Shaping a nanobody against an Xcc1710-like protein

The target is an Xcc1710-like domain-containing protein from Pseudomonadota, and the sequence used here may be just one domain of it.

Target sequence: MKLTDDGITGANLVHSYARGQVRVAGEVIRGSCLISRDRLVRAWRPRSIAQLTEEDFEAVLALEPEIVVLGSGADQQFPDSRLLATLMSRGIGCEVMETGAACRTYNVLVSEDRRVVAALLLEDDEES

The binder is a 112-residue nanobody, numbered sequentially along its chain rather than by an antibody scheme.

Starting sequence: EVQLVESGGGLVQAGGSLRLSCVASGITFIKYAMAWYRQPPGNERDWVATILRYTTFYADSVKGRFTVSRDNAKNTLYLQMNSLEPEDTATYYCWDLYSEIWGQGTLVTVSS

Predicted structure:
Amino acid sequence: MKLTDDGITGANLVHSYARGQVRVAGEVIRGSCLISRDRLVRAWRPRSIAQLTEEDFEAVLALEPEIVVLGSGADQQFPDSRLLATLMSRGIGCEVMETGAACRTYNVLVSEDRRVVAALLLEDDEES
Amino acid sequence: EVQLVESGGGLVQAGGSLRLSCVASGITFIKYAMAWYRQPPGNERDWVATILRYTTFYADSVKGRFTVSRDNAKNTLYLQMNSLEPEDTATYYCWDLYSEIWGQGTLVTVSS
């Protein structure tokens, strides 16, 4: 995948991912967030897969994705299947993976001009 | 260690079909996105198709003619290429998003 200028200008790209934070659009976000081509939601409520509710997905739906890439934290963890079914019933794809992989997948998809939302769960910083 | 080996390339006439394979070792496909890219002679590597766990995406130039699929039990990624055109002539590479590893490539030549 080329990460340079193949048809996407000005899109939010994730520049780095580390435990508890992500760097996007020149800023560091230290909590769960939603990222799309032109939007950042810096304070997404859930901090783990176990905390996800249907209400949390309302913020995701407001970004009008064709596909959601859910970063579940340091390890892949699937949410309640009813939550995934809600997205799928609306014709929205949902892919679940560890948050680092989600960042890379998001960058690929947004660079392919897809309406993708990265829904990133970032674990709390245990040491600070 | 992750390795990707492509195969199935060759010479085919326009309108023909080929199926490419990419065998992976050292990873579990179920967790990762994989993609096909191609590099036409003398040009840069272009994206062809991406496969996720549930979703696939295609470049407009191949949509409807190419199908990407995977067999996770065999750790194998496939690209079925139908209705081939001379413009599809390229070295085709598979790519693993998680490891960021490329295969060595397999050459496809489409003659008119």
């Amino acid at each position: 995948m080329k990460l340079t200028d193949d048809g996407i200008t000005g899109a939010n790209l994730v520049h780095s991912y580390a435990r508890g934070q992500v760097r996007v659009a020149g800023e560091v976000i230290r909590g769960s967030c939603l990222i799309s081509r032109d939007r950042l939601v810096r304070a997404w409520r859930p901090r783990s897969i176990a905390q996800l509710t249907e209400e949390d997905f309302e913020a995701v739906l407001a970004l009008e994705p064709e596909i959601v890439v859910l970063g579940s934290g340091a390890d892949q963890q699937f949410p309640d299947s009813r939550l995934l079914a809600t997205l799928m019933s609306r014709g929205i794809g949902c892919e679940v993976m560890e948050t680092g992989a989600a960042c890379r997948t998001y960058n690929v998809l947004v660079s392919e001009d897809r309406r993708v939302v990265a829904a990133l769960l970032l674990e709390d910083d245990e040491e600070s | 260690e992750v390795q990707l080996v492509e195969s199935g390339g060759g010479l085919v006439q326009a309108g023909g079909s080929l199926r490419l394979s990419c065998v992976a070792s050292g990873i579990t496909f179920i967790k990762y996105a994989m993609a096909w890219y191609r590099q036409p002679p003398g040009n840069e590597r272009d994206w062809v198709a991406t496969i996720l766990r549930y979703t696939t995406f295609y470049a407009d130039s191949v949509k409807g003619r190419f199908t990407v699929s995977r067999d996770n039990a065999k750790n194998t990624l496939y690209l079925q290429m139908n209705s081939l055109e001379p413009e599809d002539t390229a070295t085709y590479y598979c790519w693993d998003l998680y490891s960021e590893i490329w295969g060595q490539g397999t050459l496809v030549t489409v003659s008119s």

The target's site combines a strand surface, including Ile67 and Gly93 through Met97, with a helical face bearing Ala101, Arg104, Thr105, Val108, Leu109 and Glu112. Loop residues Glu66, Gln76, Glu98 and Arg114 lie around it. The starting nanobody meets the strands mainly with CDR2 and the helix with CDR3.

All structures and outcomes here come from computation, with no affinity measured. Each candidate is built on the best design so far, called the baseline, and compared with it.

What does p.Tyr54Arg do in the binder's CDR2? Its predicted effect is negative. Tyr54 lies against the target's Glu95 and hydrogen-bonds to it through the backbone. Arginine might seem a natural partner for glutamate, but the candidate has no reliable modelled pose, which suggests that a flexible, charged side chain is a poor substitute for the ring. The baseline stays.

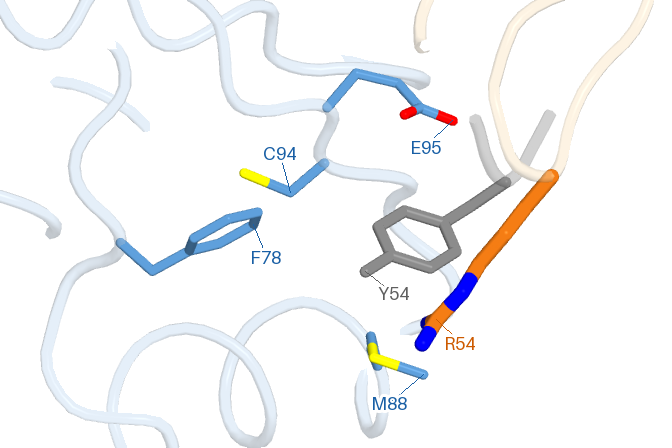
The p.Tyr54Arg replacement near target Phe78, Met88, Cys94 and Glu95, with the old side chain gray, the new one orange and target residues blue. Only one of the repeated predictions is pictured each time, with dashes for its possible hydrogen bonds; a bond that most other predictions lack is treated as absent in the text.

How does p.Thr50Asn/p.Tyr98Asp fare? The predicted effect is negative, and the pair is dropped. In the baseline, Thr50 of CDR2 hydrogen-bonds to the target's Glu112, and Tyr98 of CDR3 to the target's Glu98. The candidate cannot be placed with confidence, and this comparison cannot assign the loss to either replacement.

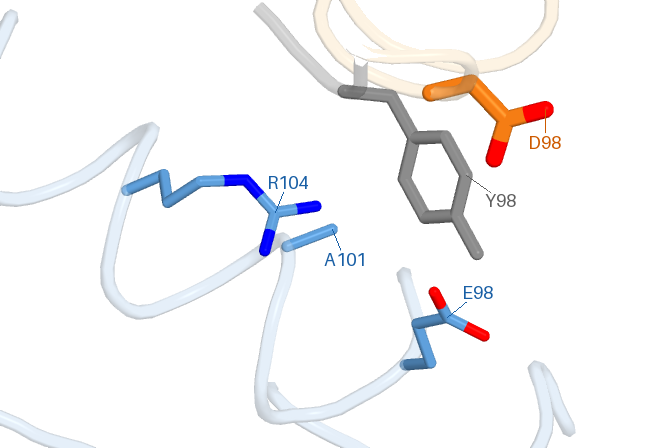
The p.Tyr98Asp replacement with target Glu98, Ala101 and Arg104.

What comes of p.Thr55His/p.Leu97Val? This pair has a positive predicted effect. In CDR2, His55 keeps threonine's hydrogen bonds to the target's Glu95 and its contact with Ile67, while adding packing against Gly93 and Glu95. A flat ring may fit well over glycine, which has no side chain to obstruct it. In CDR3, the shorter Val97 keeps leucine's packing and backbone hydrogen bond with the target's Arg104 but gives up Thr105 and Val108. Neither replacement can be credited alone, and both enter the baseline.

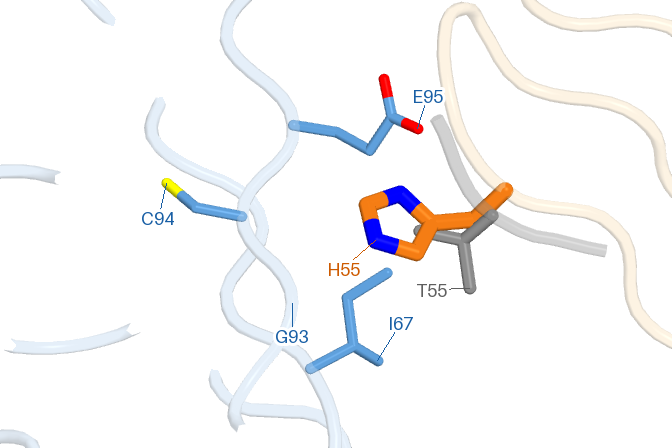
The p.Thr55His replacement with target Ile67, Gly93, Cys94 and Glu95.

What happens with p.Leu52His in CDR2? The predicted effect is strongly negative. Leu52 nestles against the target's Glu95 and Thr105, where strand and helix meet, and with histidine no dependable pose emerges. A rigid, polar ring probably suits this space less well than a branched hydrocarbon. Leucine stays.

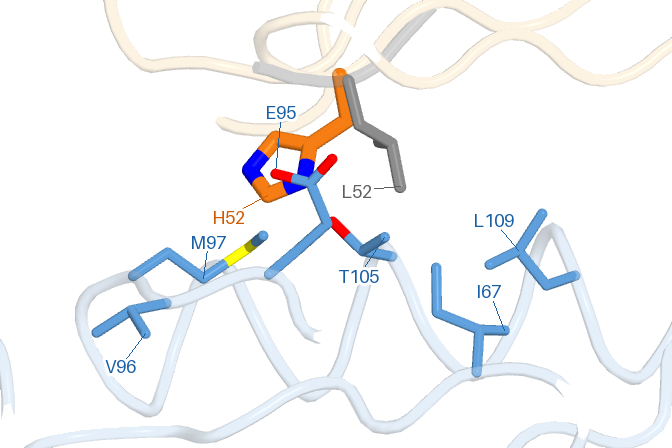
The p.Leu52His variant laid onto the earlier design's pose, with target Ile67, Glu95, Met97, Thr105 and Leu109.

And p.Tyr54Ser/p.Phe57Tyr, both in CDR2? Together they have a strongly negative predicted effect. Serine removes most of the side chain that rested on the target's Glu95. Tyrosine adds a hydroxyl to a ring that sat against the target's Ile67, Leu109 and Arg114, where a polar group may be hard to accommodate. Either could contribute, but the pose is too uncertain to tell, and neither is kept.

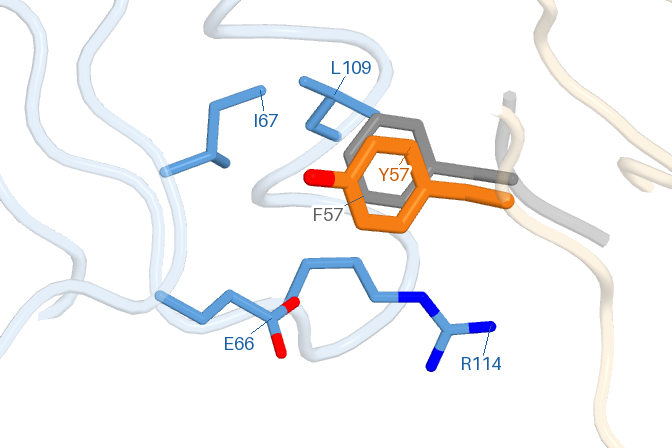
The p.Phe57Tyr replacement with target Glu66, Ile67, Leu109 and Arg114.

What does p.Ala59Leu change? In predicted effect it is neutral. Ala59, in CDR2, only grazes the target's Arg114, and leucine finds no lasting contact. The added bulk appears to lie outside the useful interface, so the baseline keeps alanine.

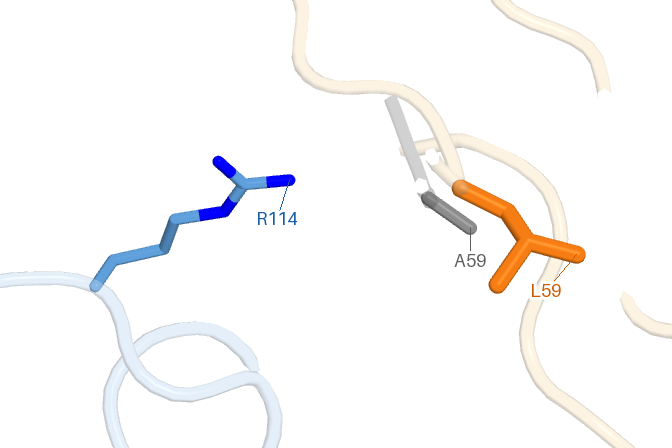
The p.Ala59Leu replacement with target Arg114.

How does p.Leu52Lys/p.Tyr98Val compare? A large negative effect is predicted. Lysine puts a charge where Leu52 packed against the target's Glu95 and Thr105. Valine replaces Tyr98, which in this baseline leans on the target's Glu98 and makes a backbone hydrogen bond to Arg104. No trustworthy pose results, and the pair is discarded. The loss fits a preference for leucine at binder position 52, although valine may share the blame.

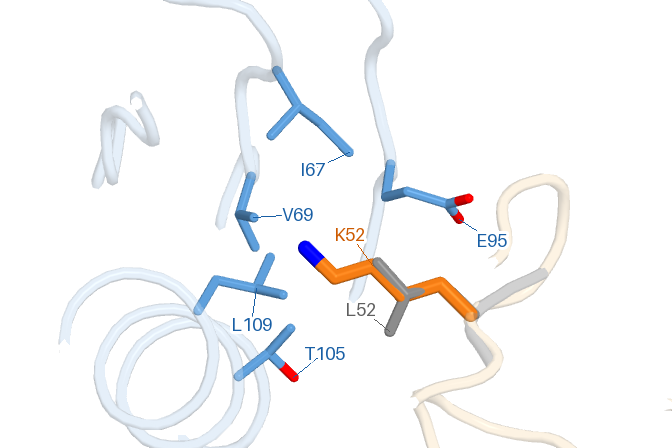
The p.Leu52Lys variant laid onto the earlier design's pose, with target Ile67, Val69, Glu95, Thr105 and Leu109.

What about p.Phe57Ile? Here the predicted effect is negative. Isoleucine still touches the target's Leu109 and Arg114 but no longer reaches Ile67. Being hydrophobic is apparently not enough, since the broader phenyl ring also spans the distance to the strand. Phe57 remains.

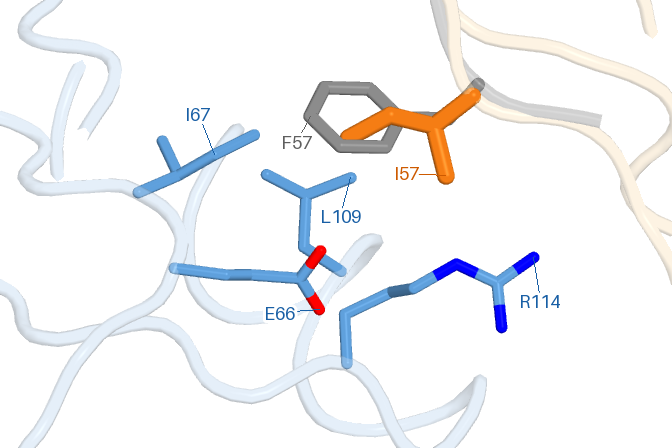
The p.Phe57Ile replacement with target Glu66, Ile67, Leu109 and Arg114.

Where does p.Leu52Thr/p.Phe57Leu lead? It gives a strongly negative predicted effect and is set aside. Both side chains shrink, one beside the target's Glu95 and Thr105 and the other beside Ile67, Leu109 and Arg114. The binder's placement becomes uncertain. Thinner packing between strand and helix is a plausible cause, though the two contributions cannot be separated.

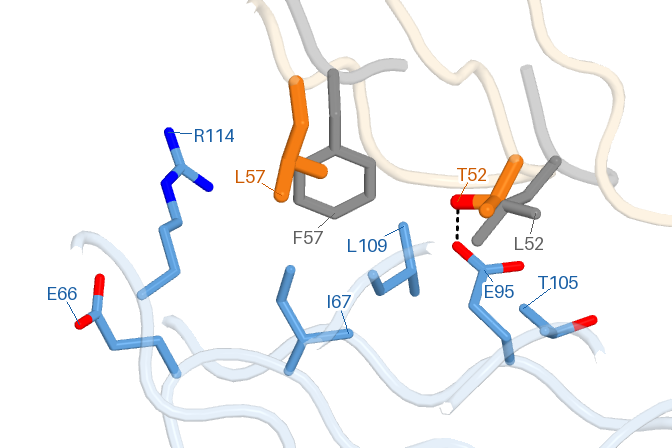
The p.Leu52Thr/p.Phe57Leu replacements with target Ile67, Glu95, Thr105, Leu109 and Arg114.

How does p.Tyr54Leu turn out? The predicted effect is neutral, so tyrosine stays. Leucine preserves both the packing against the target's Glu95 and the backbone hydrogen bond. Taken with the arginine and serine candidates, this suggests that a sizeable, uncharged side chain serves here, whether aromatic or not.

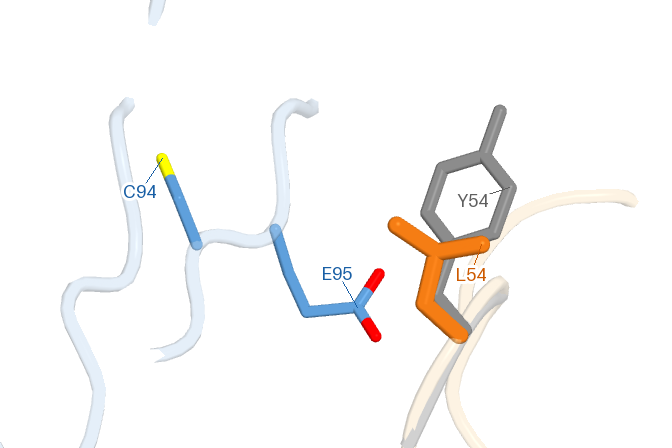
The p.Tyr54Leu replacement with target Cys94 and Glu95.

What does p.Tyr98Asp do on its own? Its predicted effect is positive, and it joins the baseline. Aspartate gives up tyrosine's packing on the target's Glu98, keeps the backbone hydrogen bond to Arg104 and adds a salt bridge with that arginine. Elsewhere, the binder's Thr50 gains contact with the target's Leu109. These gains seem to outweigh having a like charge near Glu98. The earlier loss with this replacement may therefore have come from p.Thr50Asn, although the baseline has also changed since then.

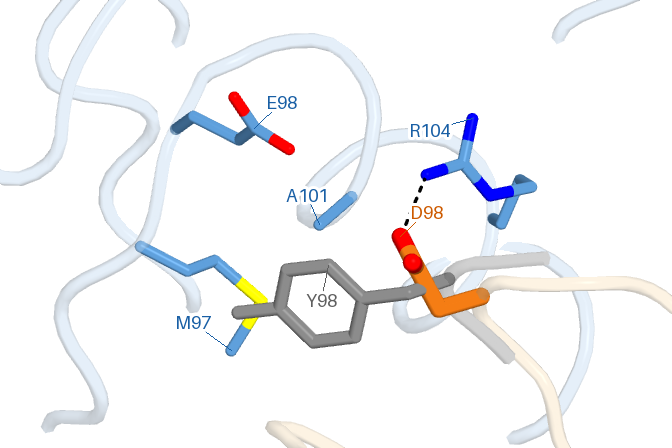
The p.Tyr98Asp replacement with target Met97, Glu98, Ala101 and Arg104.

What follows from p.Tyr58Phe in CDR2? The predicted effect is negligible, and the baseline stands. Both residues hydrogen-bond to the target's Arg114 through the backbone, so the missing hydroxyl appears to matter little.

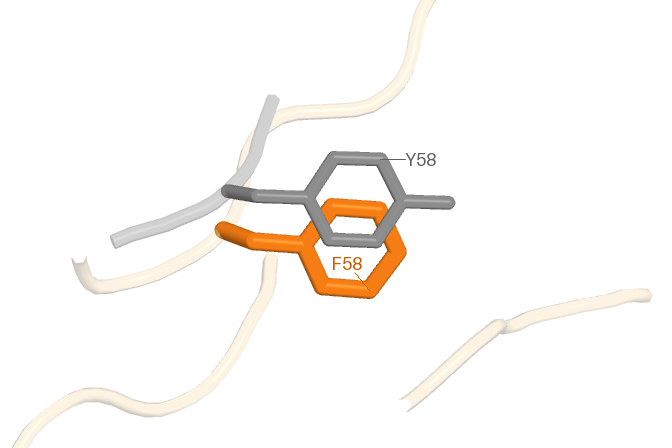
The p.Tyr58Phe replacement, with no target residue close enough to be drawn.

And the larger ring of p.Tyr58Trp? This too is neutral in predicted effect. The backbone bond to the target's Arg114 persists and tryptophan adds no contact, as one would expect if the main chain does the work. Tyr58 is retained.

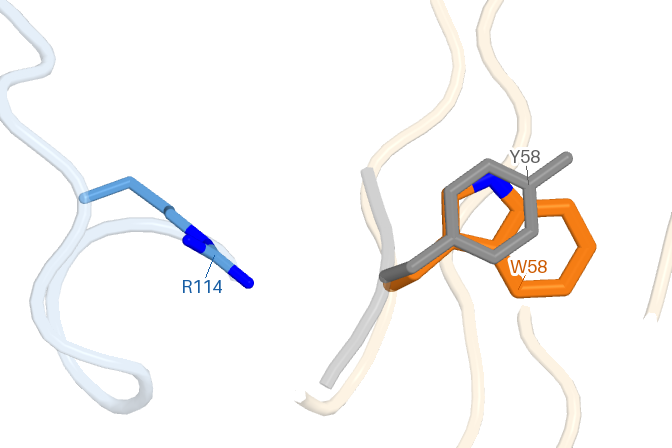
The p.Tyr58Trp replacement with target Arg114.

What does p.Tyr32Leu do in CDR1? A negative effect is predicted, so it is not adopted. Tyr32 rests on the target's Met97, Glu98 and Ala101, whereas leucine holds no steady contact. The binder's Arg53 picks up a hydrogen bond to the target's Gln76, but the design still falls behind. Leucine's branched shape may fit this patch poorly.

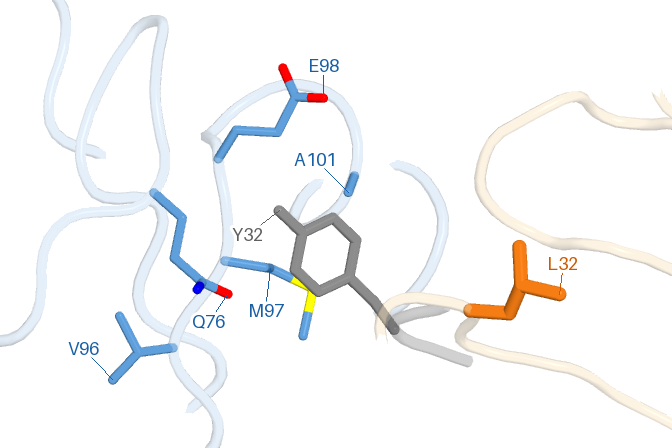
The p.Tyr32Leu replacement with target Gln76, Met97, Glu98 and Ala101.

How does p.Tyr32Ser fare at the same position? The predicted effect is neutral. Serine just brushes the target's Met97 and Ala101. The binder's Val97 gains packing on Ala101, while its Asp98 loses the backbone bond to Arg104. The ring is evidently dispensable, though the contacts do not clearly explain why serine does better than leucine. The baseline keeps tyrosine.

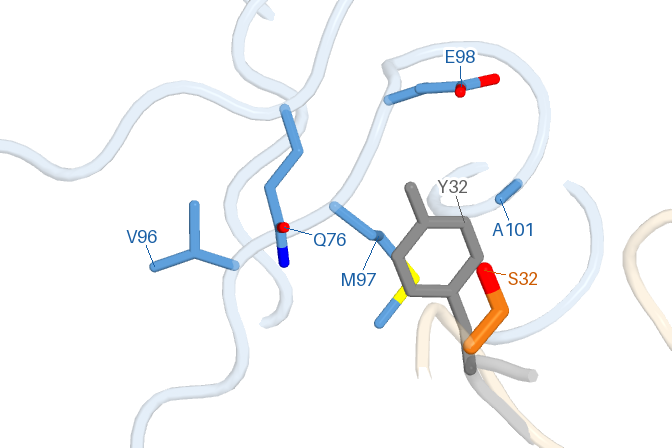
The p.Tyr32Ser replacement with target Gln76, Met97, Glu98 and Ala101.

What results from p.Ser99Arg in CDR3? The predicted effect is positive, and arginine is carried forward. Neither the old nor the new residue touches the target consistently, so contacts do not account for the gain. An influence on loop shape or overall charge is possible but unproven.

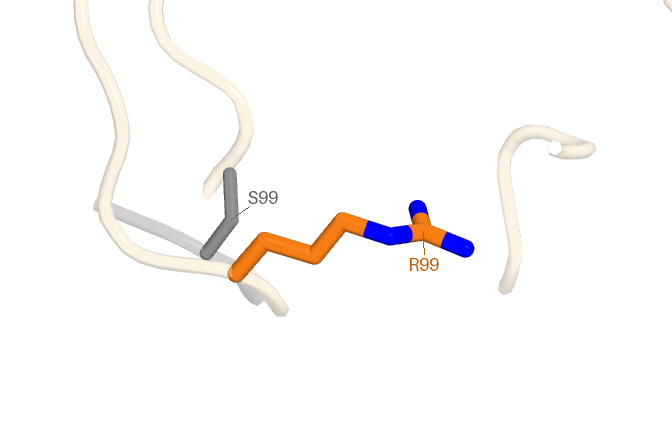
The p.Ser99Arg replacement, with no target residue close enough to be drawn.

What is the effect of p.Lys31Ser/p.Val97Ile? It is predicted to be strongly negative. In CDR1, serine loses the salt bridge from Lys31 to the target's Glu98, and the neighbouring Tyr32 comes away from Met97, Glu98 and Ala101. Ile97 keeps its hold on the target's Arg104 but lacks the contact with Val108 that valine makes in this baseline. New packing of the binder's Arg53 on Phe78, and a salt bridge from its Glu100 to Arg104, do not compensate. CDR1 may have lost an anchor, but neither replacement is tested alone, and both are dropped.

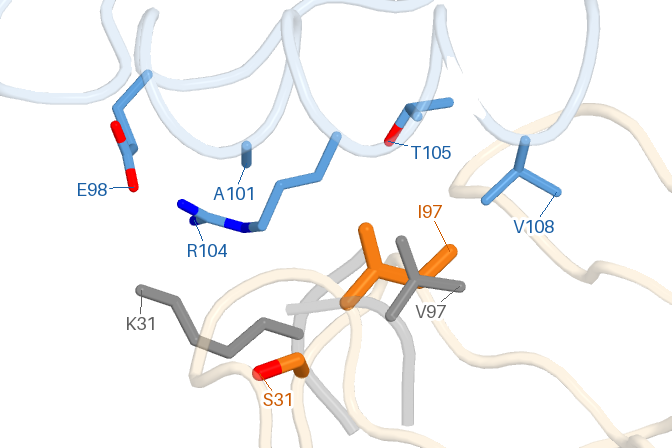
The p.Lys31Ser/p.Val97Ile replacements with target Glu98, Ala101, Arg104, Thr105 and Val108.

The best design overall carries p.Thr55His/p.Leu97Val/p.Tyr98Asp/p.Ser99Arg. Its predicted effect relative to the start is strongly positive, and its interface is modelled with confidence.

Final sequence: EVQLVESGGGLVQAGGSLRLSCVASGITFIKYAMAWYRQPPGNERDWVATILRYHTFYADSVKGRFTVSRDNAKNTLYLQMNSLEPEDTATYYCWDVDREIWGQGTLVTVSS

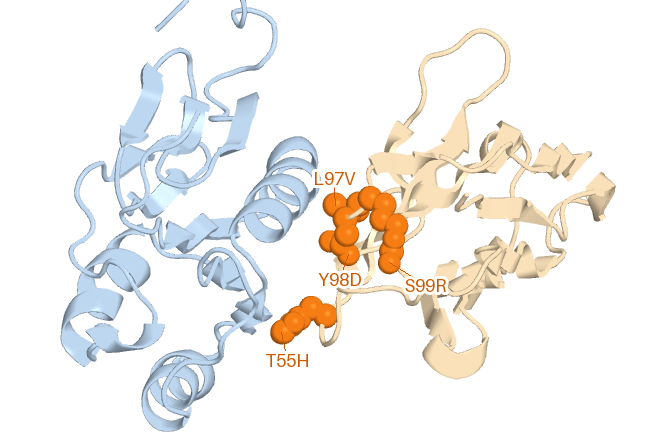
The whole final complex, with the target pale blue, the binder pale orange and the side chains that differ from the start as orange spheres.

The predictions favor a CDR2 whose backbone, at binder positions 53 to 55, hydrogen-bonds to the target's Glu95, supported by hydrophobic packing on either side. They favor leucine at 52, against the target's Glu95 and Thr105, and phenylalanine at 57, spanning Ile67, Leu109 and Arg114. Position 54 takes a large, uncharged residue such as tyrosine or leucine. Histidine at 55 and valine at 97 are favored as a pair.

Along the target's helix, they favor CDR3 backbone bonds to Arg104 and aspartate at binder position 98, although its salt bridge does not persist in the final model. Arginine at 99 helps for reasons that remain unclear. Lys31, opposite the target's Glu98, is worth keeping on the evidence of a paired change. Position 58 accepts each aromatic residue tried, and leucine at 59 adds nothing.

The choices to avoid are polar or charged residues at binder position 52, smaller side chains at 57, arginine at 54 and leucine at 32. Asparagine at 50, serine at 54, tyrosine at 57, isoleucine at 97 and valine at 98 also call for caution, though each appears only alongside another replacement.